# A nanobody against a Flavobacterium TonB C-terminal domain

The binder covers a surface where a helix lies beside a strand, with loops at the margins. This surface belongs to a TonB C-terminal domain-containing protein from Flavobacterium, and the binder is a 122-residue nanobody. Every structure and outcome here is computed rather than measured, so each verdict on binding is a prediction from a modeled interface.

Target sequence: MQNFLFLAIALFAFQMVSAQESTNVQDETIYYTADLEVRPEFYGGMAIFIKFIGTNYQVPDVKNLNGKVLVTFVVEKDGSLTNFKVRKDLGYGTGDEAIRVLKLSPKWKPGVLNGKNVRCAYSLPINVMGKL

Starting nanobody: QVQLVESGGGLVQAGGSLRLSCAASGSISRFGWLGWYRQAPGKQRELVAVIYNRRLKFYADSVEGRSTISSDNAKNTVYLQLSSLKPEDTAVYYCNAEGPEDDTDSEDKDYWGQGTQVTVSS

The two are predicted to dock like this:
Amino acid sequence: MQNFLFLAIALFAFQMVSAQESTNVQDETIYYTADLEVRPEFYGGMAIFIKFIGTNYQVPDVKNLNGKVLVTFVVEKDGSLTNFKVRKDLGYGTGDEAIRVLKLSPKWKPGVLNGKNVRCAYSLPINVMGKL
Amino acid sequence: QVQLVESGGGLVQAGGSLRLSCAASGSISRFGWLGWYRQAPGKQRELVAVIYNRRLKFYADSVEGRSTISSDNAKNTVYLQLSSLKPEDTAVYYCNAEGPEDDTDSEDKDYWGQGTQVTVSS
Repeated sequence: MQNFLFLAIALFAFQMVSAQESTNVQDETIYYTADLEVRPEFYGGMAIFIKFIGTNYQVPDVKNLNGKVLVTFVVEKDGSLTNFKVRKDLGYGTGDEAIRVLKLSPKWKPGVLNGKNVRCAYSLPINVMGKL
Repeated sequence: QVQLVESGGGLVQAGGSLRLSCAASGSISRFGWLGWYRQAPGKQRELVAVIYNRRLKFYADSVEGRSTISSDNAKNTVYLQLSSLKPEDTAVYYCNAEGPEDDTDSEDKDYWGQGTQVTVSS
């Protein structure tokens, strides 16, 4: 009965009809950058993004701290960043610091597929060079 | 004024490796931004790799996992190691240095080399 109330618009059977399958159903699909027509991008491009990270990222004062910090997140349809996860950490708060910095970010240009803004998974490796 | 001179480019087979060098005429330790860019025919110049404040490194997605940027302050030289080279890596590679970390927008401290050609044959 409840499904019938949605059947005229967005039910799975109606999704077979056209690209209209998303009109009444919130599209929660997260795409990868390789699948997009337009990749999500920090306004001003990669160099400006790196300067944004570098200006804000506080590296711990720990000798011989070398390696990769890897964080993933979602660039939303409106360009906001969500769903932060630390995938690789060096300890000493290096992963949490990456998330803190990313939460300071302005909205990005969202990814585009089939002429529409889409949610996109993004991987950010930050390679830390320690002091000796 | 600092001069930057790239070397190490050339013709290489796909799957091969190259090490690019950027020799500076002065101290590189004062630059907060030491980077490599490239420009392929018909394309805009793009960032390849950077050392930020001698503490952080970043790589373009296209070379992540198969490139290493490094520096030797005693030799005033910045290096870019490229491996698993692809025809898409064919470009002129430029070395870039930008001023102190708190003055990254100074026009007088933005230095570029003349470039070194890398050609990757299939």

Numbering runs sequentially along each chain, not by an antibody scheme. All mutations are in the binder, and each mutant is compared with its parent, the best design so far.

## CDR2 across the helix and strand

Would Y52→T, L56→T and Y59→V together tighten or loosen the predicted grip on the target?

Loosen it greatly. In the parent, Y52 lies against the target's K51 and G54 and hydrogen-bonds to its T55. Binder L56 nestles among target Y57, V59 and V128, while binder Y59 rests on target N127. The mutant cannot be placed reliably. Its shorter side chains probably cover too little surface, though the blame cannot be divided.

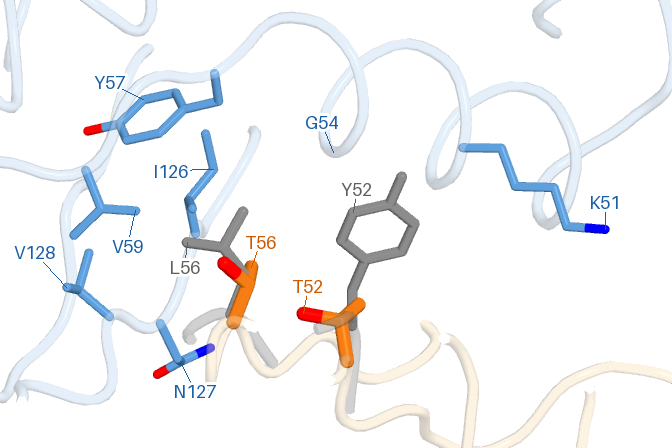
L56→T and Y52→T are overlaid on the parent's pose near target K51, G54, Y57 and V128, with old side chains gray, new ones orange and target residues blue. The close-ups each come from a single predicted structure, whose polar contacts are dashed; the description keeps to bonds found in a majority of the models.

Are L56→E, K57→F and Y59→H likely to hurt the interaction?

Yes, the prediction is far worse, with no dependable pose. Glutamate brings charge to the nonpolar site of L56, a plausible cause. However, the mutant also replaces K57, whose backbone pairs with target N127, and Y59, which leans on that same residue.

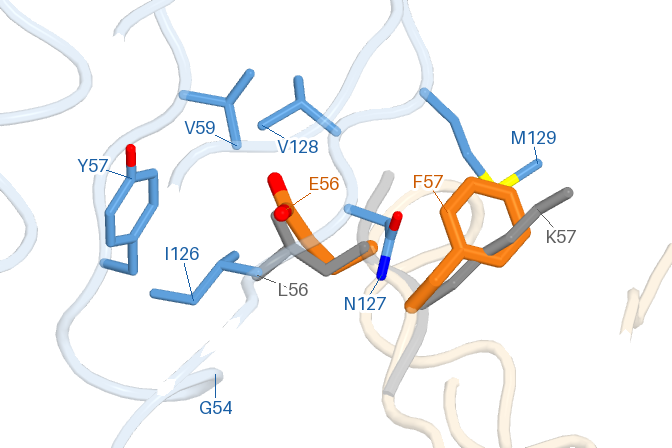
L56→E and K57→F are overlaid on the parent's pose near target Y57, V59, N127 and M129.

Does Y52→F make the binder stick better in the model?

Yes, predicted binding improves. Removing the hydroxyl gives up the hydrogen bond to target T55, but the ring now packs against that residue as well as K51 and G54. The site apparently values the flat nonpolar face more than the polar tip. F52 is carried forward.

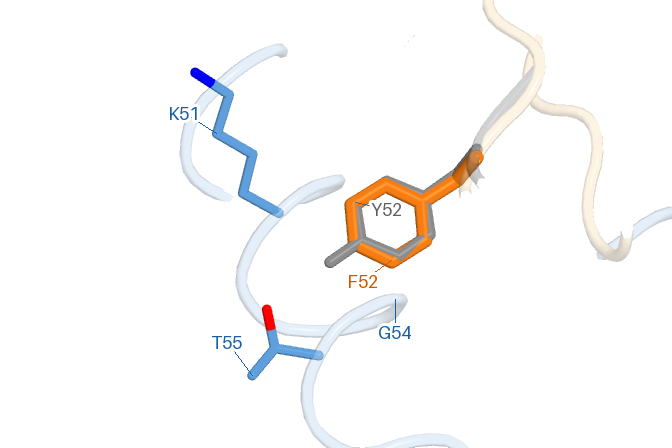
Y52→F is shown beside target K51, G54 and T55.

## The charged contacts

With E98→Y, would you predict a stronger or weaker binder?

Weaker. E98, in CDR3, forms a salt bridge with K51 on the target helix, whereas tyrosine only grazes that lysine. The ring seems to offer too little packing to repay the lost charge pair.

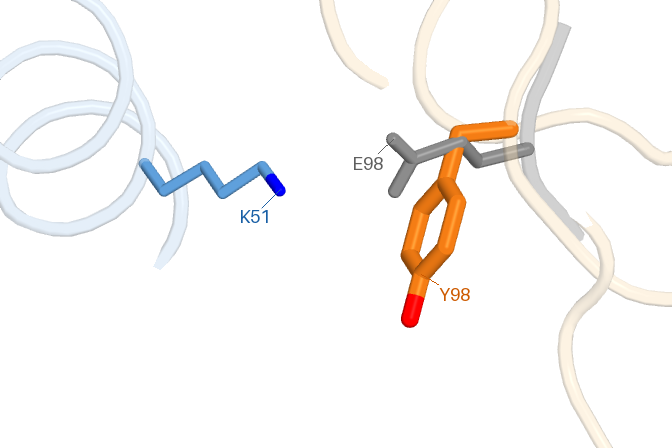
E98→Y is shown beside target K51.

Is the pairing of R55→E and E98→R expected to enhance or reduce affinity?

It is expected to reduce it sharply, and no convincing pose emerges. Binder R55 packs against target V59 and K131 and hydrogen-bonds to the backbone at P60 and M129. Glutamate would remove the like-charge pairing with K131, but it cannot donate arginine's side-chain hydrogen bonds. Meanwhile, R98 would face the positive target K51. Either mutation could be responsible.

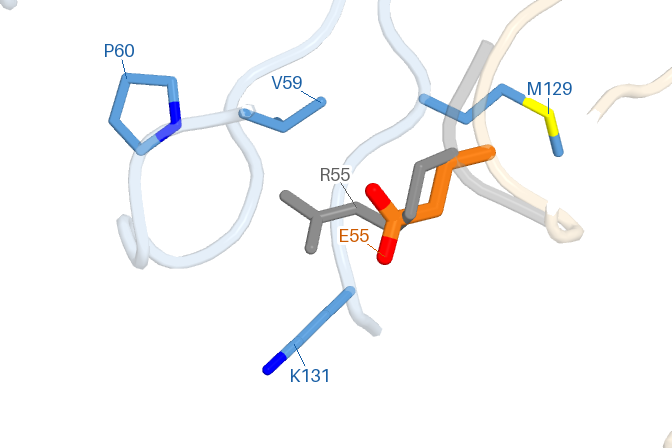
R55→E is overlaid on the parent's pose near target V59, P60, M129 and K131.

## The middle of CDR2

Would L56→Q with K57→H tighten or loosen the modeled grip?

Loosen it substantially. The parent's packing against target Y57, V59 and V128 and its backbone bonds to N127 give way to an uncertain pose. Glutamine is uncharged but polar, so it may suit the leucine's site poorly, although histidine's share is unknown.

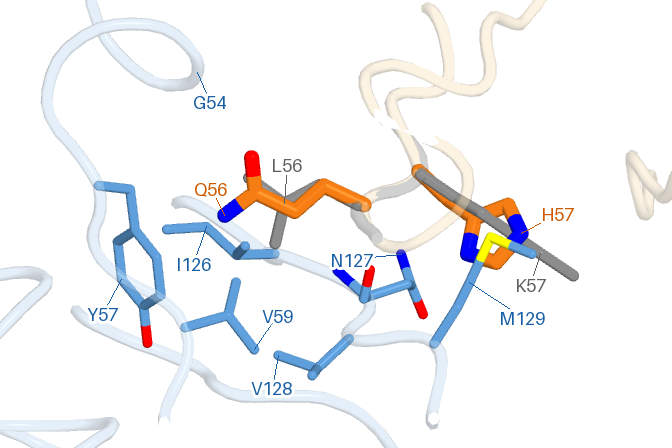
L56→Q and K57→H are overlaid on the parent's pose near target Y57, V59, N127 and V128.

Are F52→N and F58→S likely to harm the interaction?

Yes, predicted binding falls steeply, and the model finds no trustworthy placement. F52 covers the target helix around G54, while F58 sits among target I50, I53 and I126, where helix meets strand. Small polar replacements probably leave both patches poorly covered.

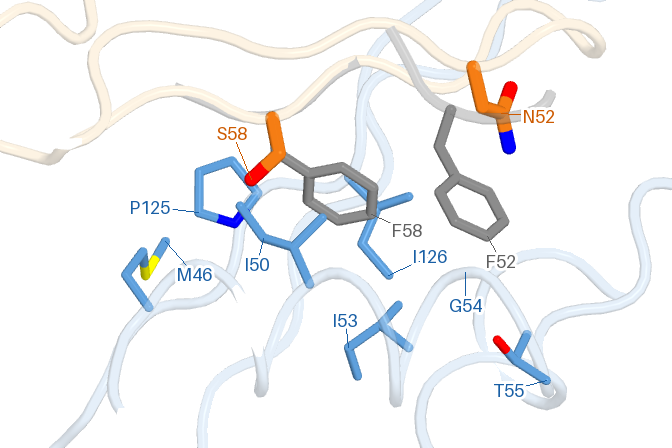
F58→S and F52→N are overlaid on the parent's pose near target I50, I53, G54 and I126.

Do R54→D, L56→I and F58→L help the binder stick?

No, predicted binding is much worse. Binder position 54 only brushes target M129 before and after. I56 keeps target Y57 and reaches I126 but loses V59 and V128, and L58 loses target I53. Binder L47 picks up target I50, while a backbone hydrogen bond from binder K57 to target N127 disappears. Shape appears to matter as well as hydrophobicity, though an effect of the aspartate cannot be excluded.

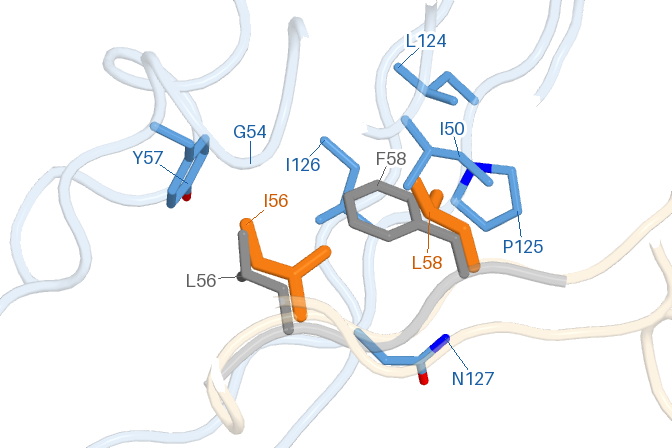
L56→I and F58→L are shown near target I50, Y57, I126 and N127.

Would K57→S with G99→L give a stronger or weaker binder?

Stronger, by prediction. Like lysine, S57 pairs its backbone with target N127 and touches M129, so those contacts do not need a long side chain. Position 99, in CDR3, has no lasting target contact in either form. The contacts do not explain the gain, and both mutations join the parent.

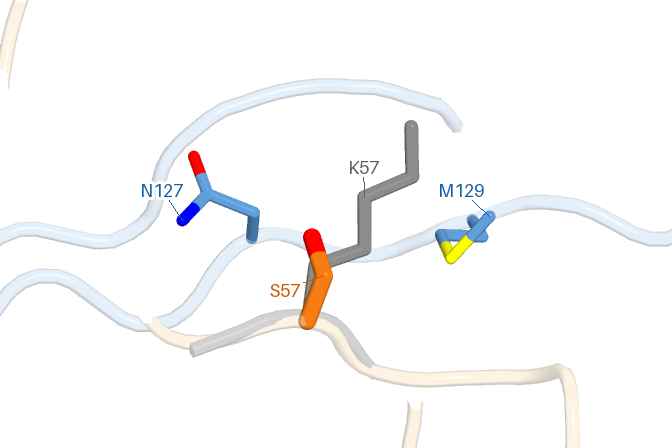
K57→S is shown beside target N127 and M129.

## The helix face and surrounding loops

Is F52→W with E107→D expected to enhance or reduce affinity?

It is expected to do neither. Tryptophan keeps the packing on target K51 and G54, loses T55, and hydrogen-bonds to the backbone of G54. Binder L56 also reaches target I126, while position 107 makes no steady contact. The gains and losses may cancel, and the parent stays.

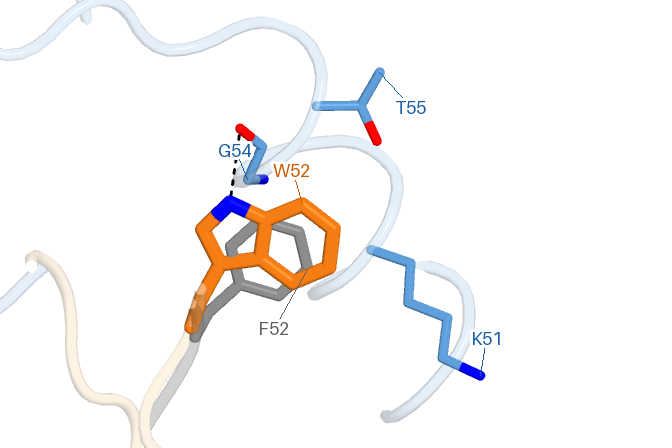
F52→W is shown with target K51, G54 and T55.

Would G32→D with D110→N tighten or loosen the predicted grip?

Neither, likely. Position 32 in CDR1 and position 110 in CDR3 make no consistent target contact before or after, which fits the level result. The parent is unchanged.

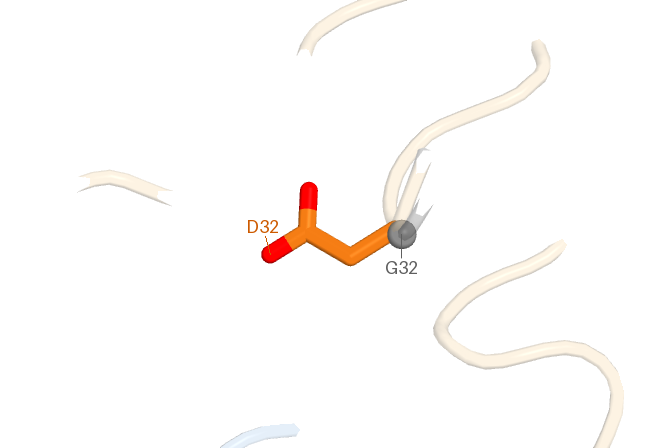
G32→D is shown with no target residue close enough to draw.

Are R54→Y and L56→R likely to hurt the interaction?

Yes, a large loss is predicted, and the pose becomes unreliable. R54 barely reaches target M129, whereas L56 is set among target Y57, V59 and V128. A long, charged arginine in that nonpolar site is the likelier cause, though it is not tested alone.

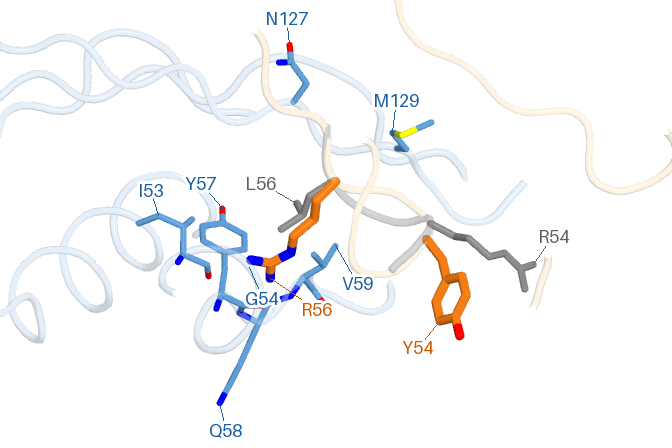
L56→R and R54→Y are overlaid on the parent's pose near target Y57, V59 and M129.

Do F52→W, R54→G and E107→D make the binder stick better?

No, predicted binding stays roughly where it was. Of the phenylalanine's contacts, W52 retains only target G54. The binder's new glycine skims target M129 and G130, and D107 has no regular contact. The earlier W52 and D107 mutant also matches this parent, so the R54 side chain seems dispensable here. None of these mutations is kept.

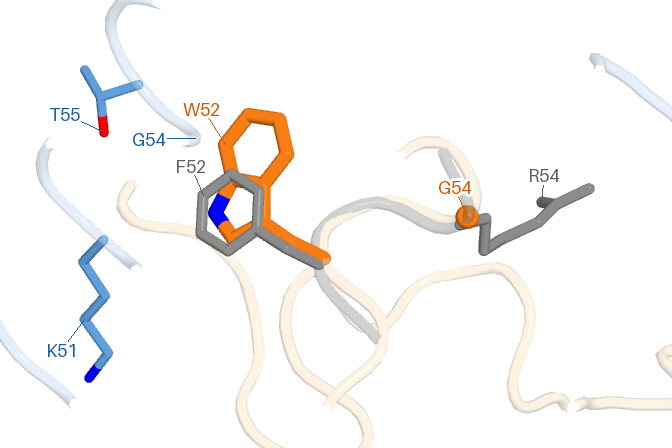
F52→W and R54→G are shown with target K51, G54 and T55.

If G32→D, F52→W and D110→N are combined, is the predicted binder stronger or weaker?

Stronger. W52 trades the packing on target T55 for a hydrogen bond to the backbone of G54, still lying against G54 and K51. D32 and N110 make no steady contact. Elsewhere, binder D61 gains a salt bridge with target R39, and binder Y59 leaves target N127. Each mutation has already appeared in a neutral mutant, so the gain belongs to the combination, perhaps through a small shift in pose. All three are carried forward.

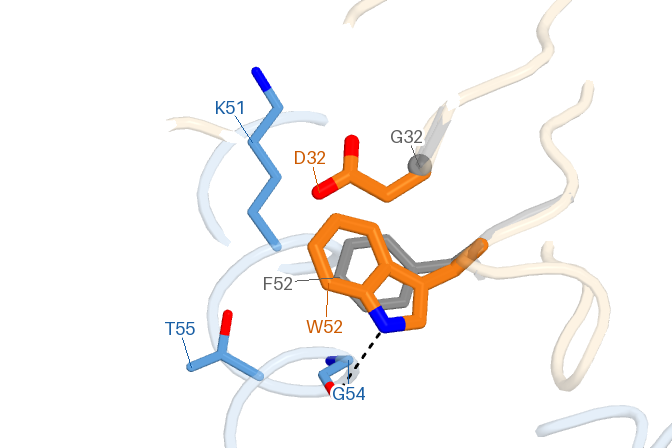
F52→W and G32→D are shown with target K51, G54 and T55.

## The nonpolar patch between helix and strand

Is F58→D expected to enhance or reduce affinity?

It is expected to reduce it severely. The ring's packing against target I50, I53 and I126 is removed, and no credible pose remains. This lone mutation isolates position 58: a short, charged side chain probably can neither fill this patch nor shed its water there cheaply.

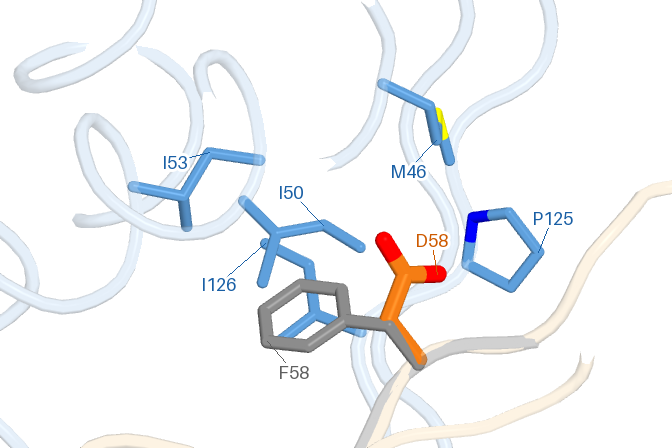
F58→D is overlaid on the parent's pose near target I50, I53 and I126.

Would L56→F tighten or loosen the modeled grip?

Loosen it markedly. Phenylalanine keeps the leucine's contacts with target Y57, V59, I126 and V128 and adds G54, but binder W52 loses its hydrogen bond to that glycine. The larger ring may crowd the site, although the contacts alone do not account for so large a drop. L56 stays.

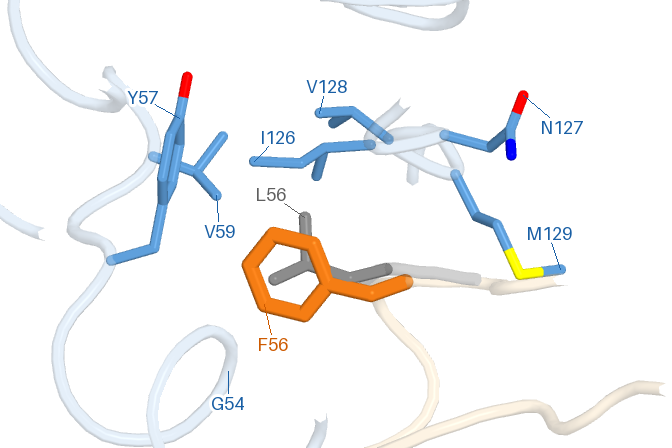
L56→F is shown among target G54, Y57, V59, I126 and V128.

## The whole interface

The best design carries G32→D, Y52→W, K57→S, G99→L and D110→N relative to the start. Its predicted binding is far better, and its interface is modeled with confidence.

Final nanobody: QVQLVESGGGLVQAGGSLRLSCAASGSISRFDWLGWYRQAPGKQRELVAVIWNRRLSFYADSVEGRSTISSDNAKNTVYLQLSSLKPEDTAVYYCNAELPEDDTDSEDKNYWGQGTQVTVSS

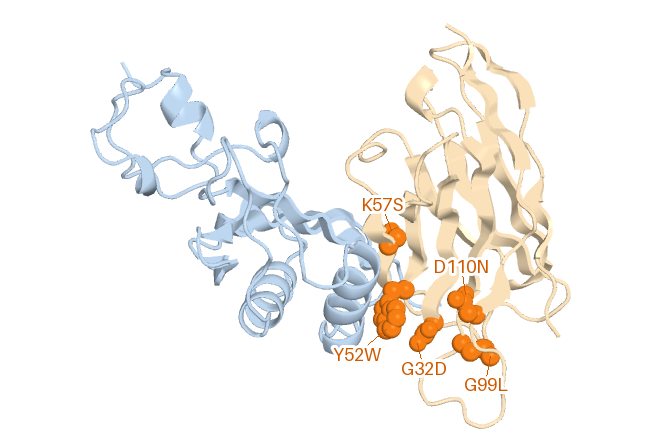
The final complex shows the target in pale blue and the binder in pale orange, with side chains that differ from the start as orange spheres.

The predictions favor a CDR2 that spans the helix and strand with closely fitting nonpolar side chains. Binder position 56 suits leucine, against target Y57, V59, I126 and V128, and position 58 suits phenylalanine, against target I50, I53 and I126. Every mutant that alters either fares far worse. Position 52 favors an aromatic ring over target G54, with phenylalanine preferred to tyrosine and tryptophan gaining only alongside D32 and N110.

Along the target strand, the models retain backbone pairing from binder R55 to M129 and from binder position 57 to N127, where a small serine suffices. Glutamate at binder position 98 is favored opposite target K51. The final model also packs binder W33 and V50 against the helix and pairs binder D61 and E64 with target R39 and K68, though none of these is mutated.

The predictions argue against polar or charged residues in the nonpolar patch, extra bulk at position 56, and loss of the negative charge at position 98.